Our target was a SAF domain-containing protein from Cellulomonas. Its site combined a patch of strands, rich in valine and leucine, with neighbouring loops rich in proline. No experiments lie behind what follows: every structure and every effect on binding was computed.

The target sequence was: MARGVGQRPHAVVVLARDVPYGATLTEQDLTVGDVALDPTIESIPAEQLEGLVGQVAGATLVVGSVLAPAQVGPAGPPLAGEVLVPLPLEPARMPAGGLTAGDRLLVVDTPAAQAEPPKETPVTLEASVARVGAPDLNGVVVVDLVAAAEDGPALAARAATGRFALVVLPAGEER

We began with this 72-residue minibinder: DDAFEDEEVAKILAQVFEILVRFYPGIDDESIFNWLYKIFKRVAGIDDDEEARRYAEYFVELLVEYKKEKSQ

In silico complex, binder last:
């Protein structure tokens, strides 16, 4: 009888449910899977599971996936050099496809009502979505945006006046 | 043009056209070009300046024609 040669199952950390980009891991998000993995596949030993609670997802994590060390870390957005700005969105302003954590956006300045139409290049800020709140009774959703710290005041001003439009960018490389 | 077969670029342009028609009806062609050029550089990842300019020029022409048809 040959002994078990080759890849042996190891107890590793697996996602028990979907975890959005930027969310803090809880015990309920994690479980243990006994899997045989190719050595090139990064995994986290099951005995380290409790140390992962409270860390932040650096990517969107899918239920049943083997958690890799690069997918979590001690800090989430906003990172150093960034700020977080809440942006209230009325239903008419929400993109038809909705917003989700990790989405990249352009926030385009728009003129005040009654203002002369601008003739110059639209002032545009880049931001990403850290999280999307639940709709209130009027359907308003607060979206927490992450932007470069130097853009924070301008973005906050647009949030306060409501003079902006959104362009949803394609999914790019993870930040 | 092959670059416009990219569904992602088409989605960006549709949103840009809507914003320009609705909020920037008086914008001049140079300003549209500058805006589209920046978008293509940042969003489409077109590092080659000449290539990004060609895309911006092409889409300025499309947008100008679209605005003419909408104003009729």
């Amino acid at each position: 009888m040959a002994r078990g040669v080759g890849q042996r199952p190891h107890a590793v950390v697996v996602l028990a449910r979907d975890v959005p980009y930027g969310a803090t891991l809880t015990e309920q998000d994690l479980t243990v899977g006994d899997v045989a993995l190719d050595p090139t596949i990064e995994s986290i030993p099951a005995e380290q599971l409790e140390g992962l609670v409270g860390q932040v997802a650096g990517a969107t994590l899918v239920v049943g996936s083997v958690l890799a060390p690069a997918q979590v870390g001690p800090a989430g957005p906003p990172l150093a050099g960034e700020v977080l700005v809440p942006l209230p969105l009325e239903p008419a302003r929400m993109p038809a496809g909705g917003l989700t954590a990790g989405d990249r956006l352009l926030v385009v300045d728009t003129p005040a009502a009654q203002a002369e139409p601008p003739k110059e290049t639209p002032v545009t800020l880049e931001a990403s979505v850290a999280r999307v709140g639940a709709p209130d009774l009027n359907g308003v959703v607060v979206v927490d945006l992450v932007a470069a710290a130097e853009d924070g005041p301008a973005l906050a001003a647009r949030a306060a006046t409501g003079r902006f439009a959104l362009v949803v960018l394609p999914a790019g490389e993870e930040r | 043009d092959d670059a416009f077969e990219d569904e992602e670029v088409a989605k960006i342009l549709a949103q840009v056209f809507e914003i320009l028609v609705r909020f920037y009806p008086g914008i001049d062609d140079e300003s549209i070009f500058n805006w589209l050029y920046k978008i293509f550089k940042r969003v489409a990842g077109i590092d080659d300046d000449e290539e990004a300019r060609r895309y911006a020029e092409y889409f300025v022409e499309l947008l100008v024609e679209y605005k003419k048809e909408k104003s009729q």

The binder's first helix lay against the target's Val108, Ala165, Val167 and Pro170. The following binder loop met the target's Pro117, Pro118 and Pro122, and the second helix reached across to its Leu106 and Glu126. A script chose the swaps, always making them in the binder, on the running best.

## Variant 1

The Glu8Phe, Gln15Phe and Ile19Tyr variant was one to drop, predicted to bind far worse than the starting design. In the first helix, Glu8 had rested on the target's Pro170, Ile19 on Val108 and Ala165, and Gln15 had hydrogen-bonded to the backbone of Val168. The variant could not be placed reliably on the target. Three aromatic rings may have crowded this face, but no single swap could be blamed.

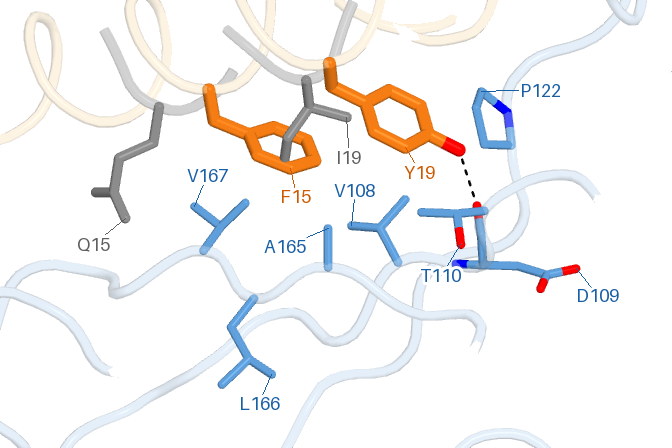
Ile19Tyr and Gln15Phe near the target's Val108, Ala165 and Val167, with old side chains in gray, new ones in orange and target residues in blue. Only one of the repeated predictions is pictured each time, with dashes for its possible hydrogen bonds; the text follows the consensus of the predictions, so the two can differ.

## Variant 2

Next came Gly26Asp, and the computed verdict was stabilizing for binding. This loop glycine had only grazed the target's Pro117, Pro118 and Lys119, whereas aspartate packed against Pro117. Having a side chain there probably gave the loop more to lean on. This became the running best.

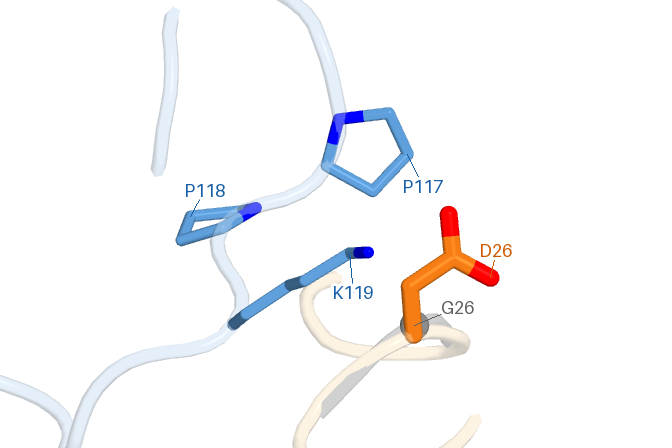
Gly26Asp beside the target's Pro117, Pro118 and Lys119.

## Variant 3

On a quick look, Asp2Asn seemed binding-neutral in the prediction. Neither residue, near the binder's N-terminus, kept steady contact with the target. Elsewhere, the binder's Val43 gained contacts while its Ile12 lost Pro170. We left the swap behind.

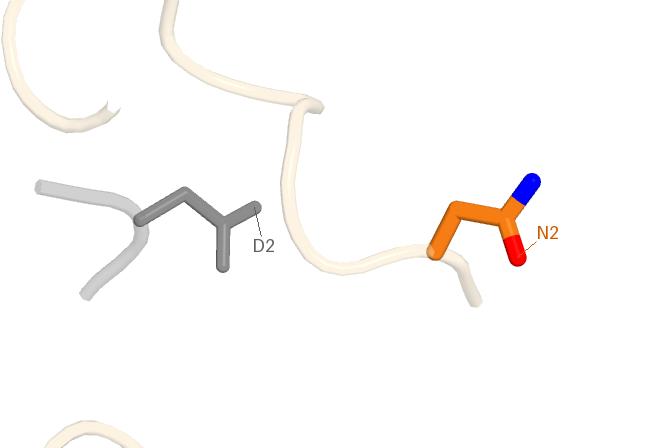
Asp2Asn, with the old binder laid onto the new pose and no target residue near enough to draw.

## Variant 4

With Ala3Asn, Ile27Val and Val43Thr, the modelled association seemed to improve. Position 3 stayed clear of the target. In the loop, Val27 kept the target's Lys119 and Glu120 but traded Pro122 for Thr121. In the second helix, Thr43 still touched Leu169 and now hydrogen-bonded to Glu126 and, through its own backbone, to Arg104.

A hydroxyl plausibly suited that polar edge, though the swaps were not tested separately. The binder's Val16, Leu20 and Tyr24 also gained packing, while its Asp28 and Ser31 lost hydrogen bonds to Lys119. All three swaps were carried forward.

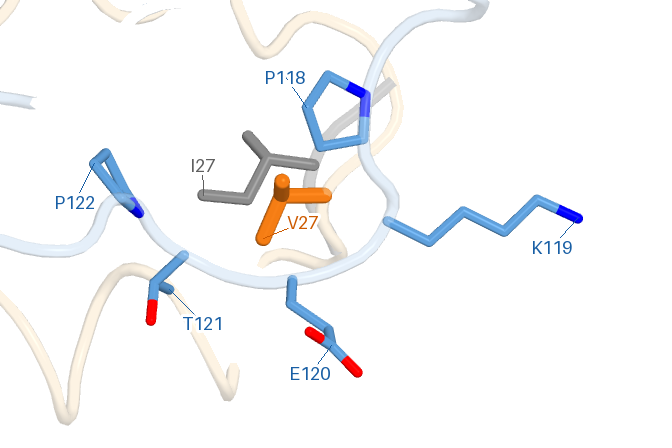
Ile27Val against the target's Lys119, Glu120, Thr121 and Pro122.

## Variant 5

Predicted binding by the Phe4Tyr, Ile12Val and Ala44Leu variant surpassed that of the running best. Tyr4 brushed the target's Gly172, where phenylalanine had made no lasting contact. Position 12 shifted from Pro170 to Leu169, and Leu44 reached Pro170, which the short alanine had not. The helices may have shared this nonpolar surface more effectively, but credit belonged to the set, and we kept it whole.

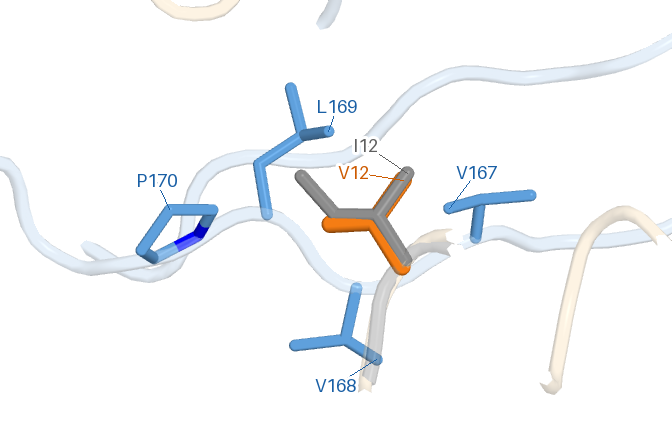
Ile12Val near the target's Val167, Val168, Leu169 and Pro170.

## Variant 6

In the Glu5Gln and Gln15Leu variant, predicted recognition of the target was far poorer than in the running best. Position 5 had no steady contact either way. Leu15 still packed on the target's Val167, but no longer touched Val168 and had no amide to bond with its backbone. That loss was the likelier cause, although two things had changed. We discarded both.

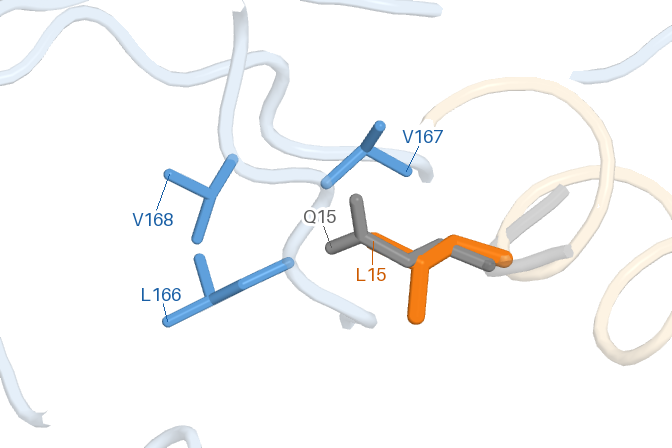
Gln15Leu beside the target's Leu166, Val167 and Val168.

## Variant 7

The variant with Glu8Ser, Val27Tyr and Ile32Gln was a drop, expected to bind far worse. Glu8 had lain on the target's Pro170, Val27 on Lys119 through Thr121, and Ile32 had just brushed Thr121. No trustworthy arrangement emerged afterwards. Lost packing, a bulky ring in the loop or a newly polar second helix could each have contributed.

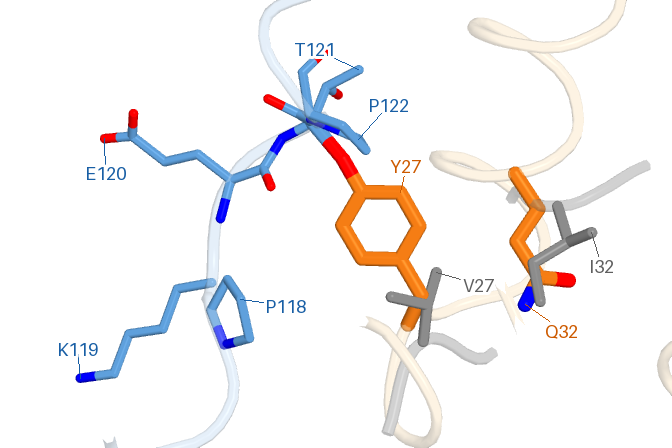
Val27Tyr and Ile32Gln near the target's Lys119, Glu120, Thr121 and Pro122.

## Variant 8

For Asp1Ser with Asp2Asn, the predicted verdict was stabilizing. Ser1 grazed the target's Glu174 as well as Arg175, and Asn2 now skimmed Gly172 through Glu174. Removing two negative charges near those glutamates may have eased repulsion. Still, these touches were light, the binder's Gln15 and Thr43 lost some packing, and Asp2Asn alone had been neutral in an earlier design. The pair went forward.

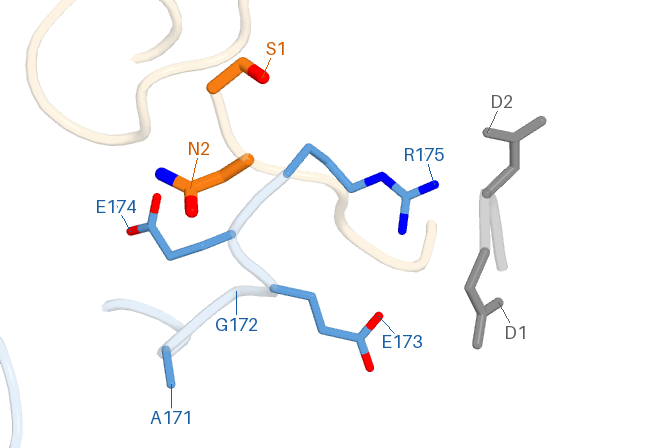
Asp1Ser and Asp2Asn near the target's Ala171 through Arg175, with the old binder laid onto the new pose.

## Variant 9

Phe23Tyr with Leu62Met looked binding-neutral in the model. At the end of the first helix, either ring covered the target's Thr110 and Pro111. Position 62, in the third helix, stayed off the interface. Neither swap was kept.

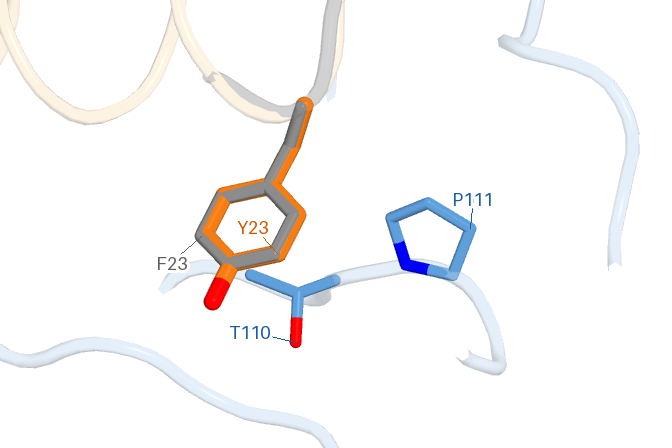
Phe23Tyr against the target's Thr110 and Pro111.

## Variant 10

With Tyr24Leu, the computed association seemed to deteriorate sharply. This loop tyrosine had packed among the target's Pro111, Pro118 and Pro122 while hydrogen-bonding to the backbone of Asp109. With leucine, the binder found no convincing placement. Aromatic rings stack well on prolines, and leucine offered neither ring nor hydroxyl, so both losses may have mattered. Tyrosine stayed.

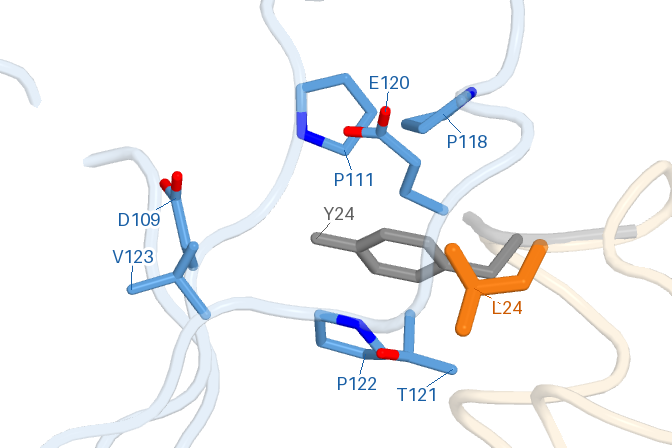
Tyr24Leu near the target's Asp109, Pro111, Pro118 and Pro122, with the variant laid onto the earlier design's pose.

## Variant 11

Modelled binding by the Val16Leu variant resembled that of the running best. Both side chains packed from the first helix onto the target's Val167. The extra carbon apparently fitted without adding anything, so we stayed with valine.

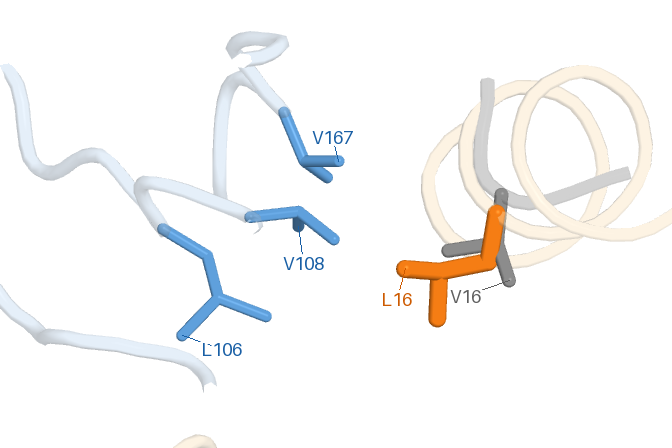
Val16Leu near the target's Leu106, Val108 and Val167.

## Variant 12

In the Asn2Arg variant, predicted recognition was about equal to that of the running best. Arginine merely grazed the target's Glu173, much as asparagine had, while the binder's Asn3 picked up Arg175. The positive charge formed no salt bridge, and we did not keep it.

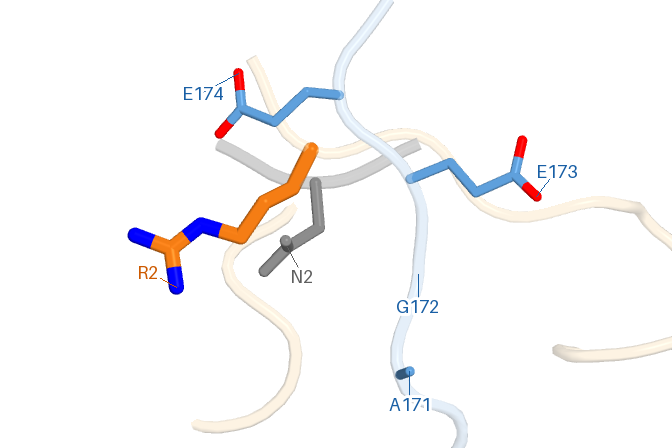
Asn2Arg near the target's Gly172, Glu173 and Glu174.

## Variant 13

The Lys11Asn and Phe23Tyr variant brought no predicted gain or loss. Position 11, though in the first helix, held no steady contact before or after, and the ring at 23 stayed on the target's Thr110 and Pro111. The running best stood.

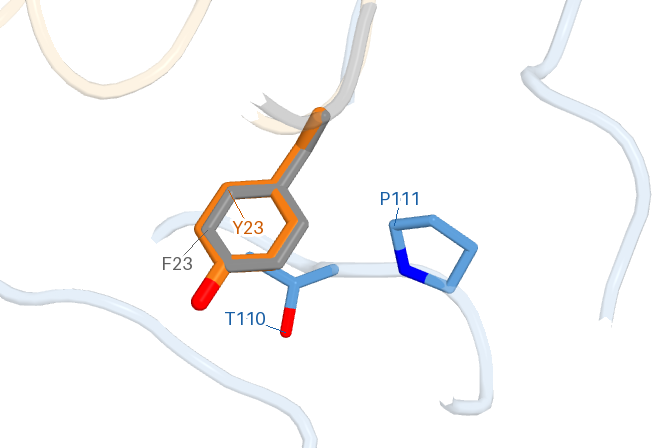
Phe23Tyr beside the target's Thr110 and Pro111.

## Variant 14

Then came Gln15Lys, and the computed verdict was destabilizing. Like leucine, lysine kept the packing on the target's Val167 but lost the hydrogen bond to the Val168 backbone. This time the swap stood alone, strengthening the inference that glutamine's amide mattered. We retained glutamine.

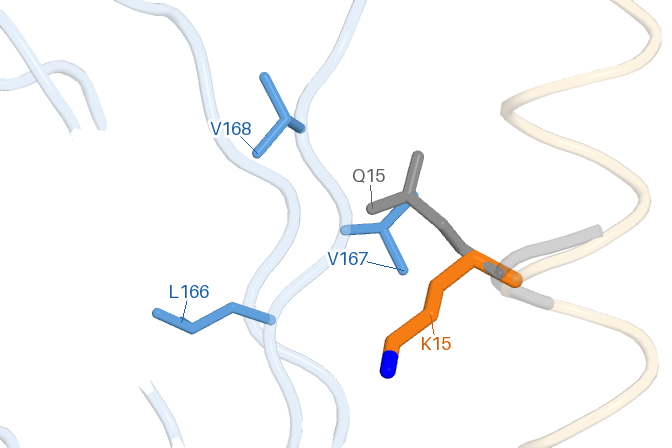
Gln15Lys near the target's Leu166, Val167 and Val168.

## Variant 15

Phe23Tyr by itself appeared neutral for predicted binding. The ring still lay on the target's Thr110 and Pro111, and its hydroxyl found no hydrogen-bond partner on the target. Phenylalanine remained.

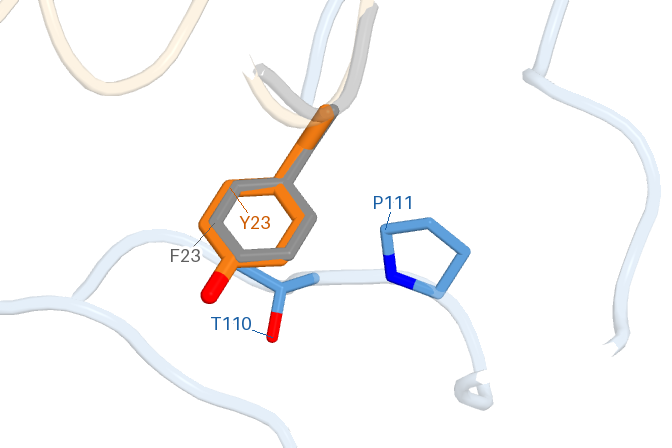
Phe23Tyr with the target's Thr110 and Pro111.

## Variant 16

With Phe23Tyr and Ile32Leu, the predicted association seemed to deteriorate. Tyr23 kept its usual contacts, and Leu32, like isoleucine, hardly reached the target's Thr121. Further along the second helix, Ile39 lost the target's Leu106 and Leu44 lost Leu169, although Thr43 regained it. Since Phe23Tyr alone was neutral, suspicion fell on Ile32Leu, perhaps through a shift in that helix. We kept neither.

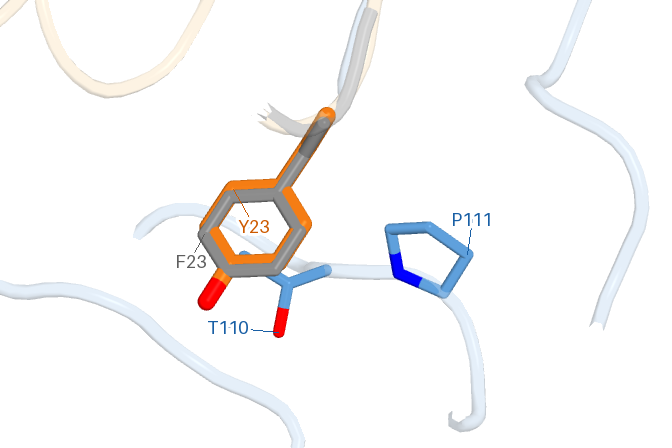
Phe23Tyr next to the target's Thr110 and Pro111.

## What the target asked for

The overall best was variant 8, with a confidently modelled interface and far better predicted binding than the start. It carried Asp1Ser, Asp2Asn, Ala3Asn, Phe4Tyr, Ile12Val, Gly26Asp, Ile27Val, Val43Thr and Ala44Leu.

Its sequence was: SNNYEDEEVAKVLAQVFEILVRFYPDVDDESIFNWLYKIFKRTLGIDDDEEARRYAEYFVELLVEYKKEKSQ

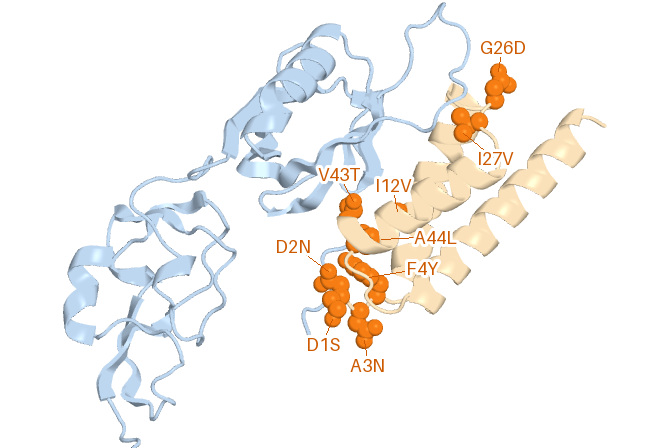
The whole final complex, with the target pale blue, the binder pale orange and side chains that differ from the start as orange spheres.

Above all, the predictions favored binder side chains that both packed and hydrogen-bonded to the target's backbone: Tyr24 among the prolines at Asp109, and Gln15 at Val168. They accepted phenylalanine or tyrosine at 23 and valine or leucine at 16, and preferred aspartate to glycine at 26.

The binder's Ile19, Leu20, Trp35 and Ile39 supplied further nonpolar packing, and its Glu8 rested on Pro170. As parts of combined swaps, the predictions also favored valines at 12 and 27, Thr43 beside the target's Glu126, Leu44 over its Leu169 and Pro170, and a less acidic N-terminus.

The changes to avoid, by these predictions, were leucine at 24, replacing glutamine at 15 and probably replacing isoleucine at 32. Bulky rings at 8, 19 and 27 remained suspect, though none was tested alone.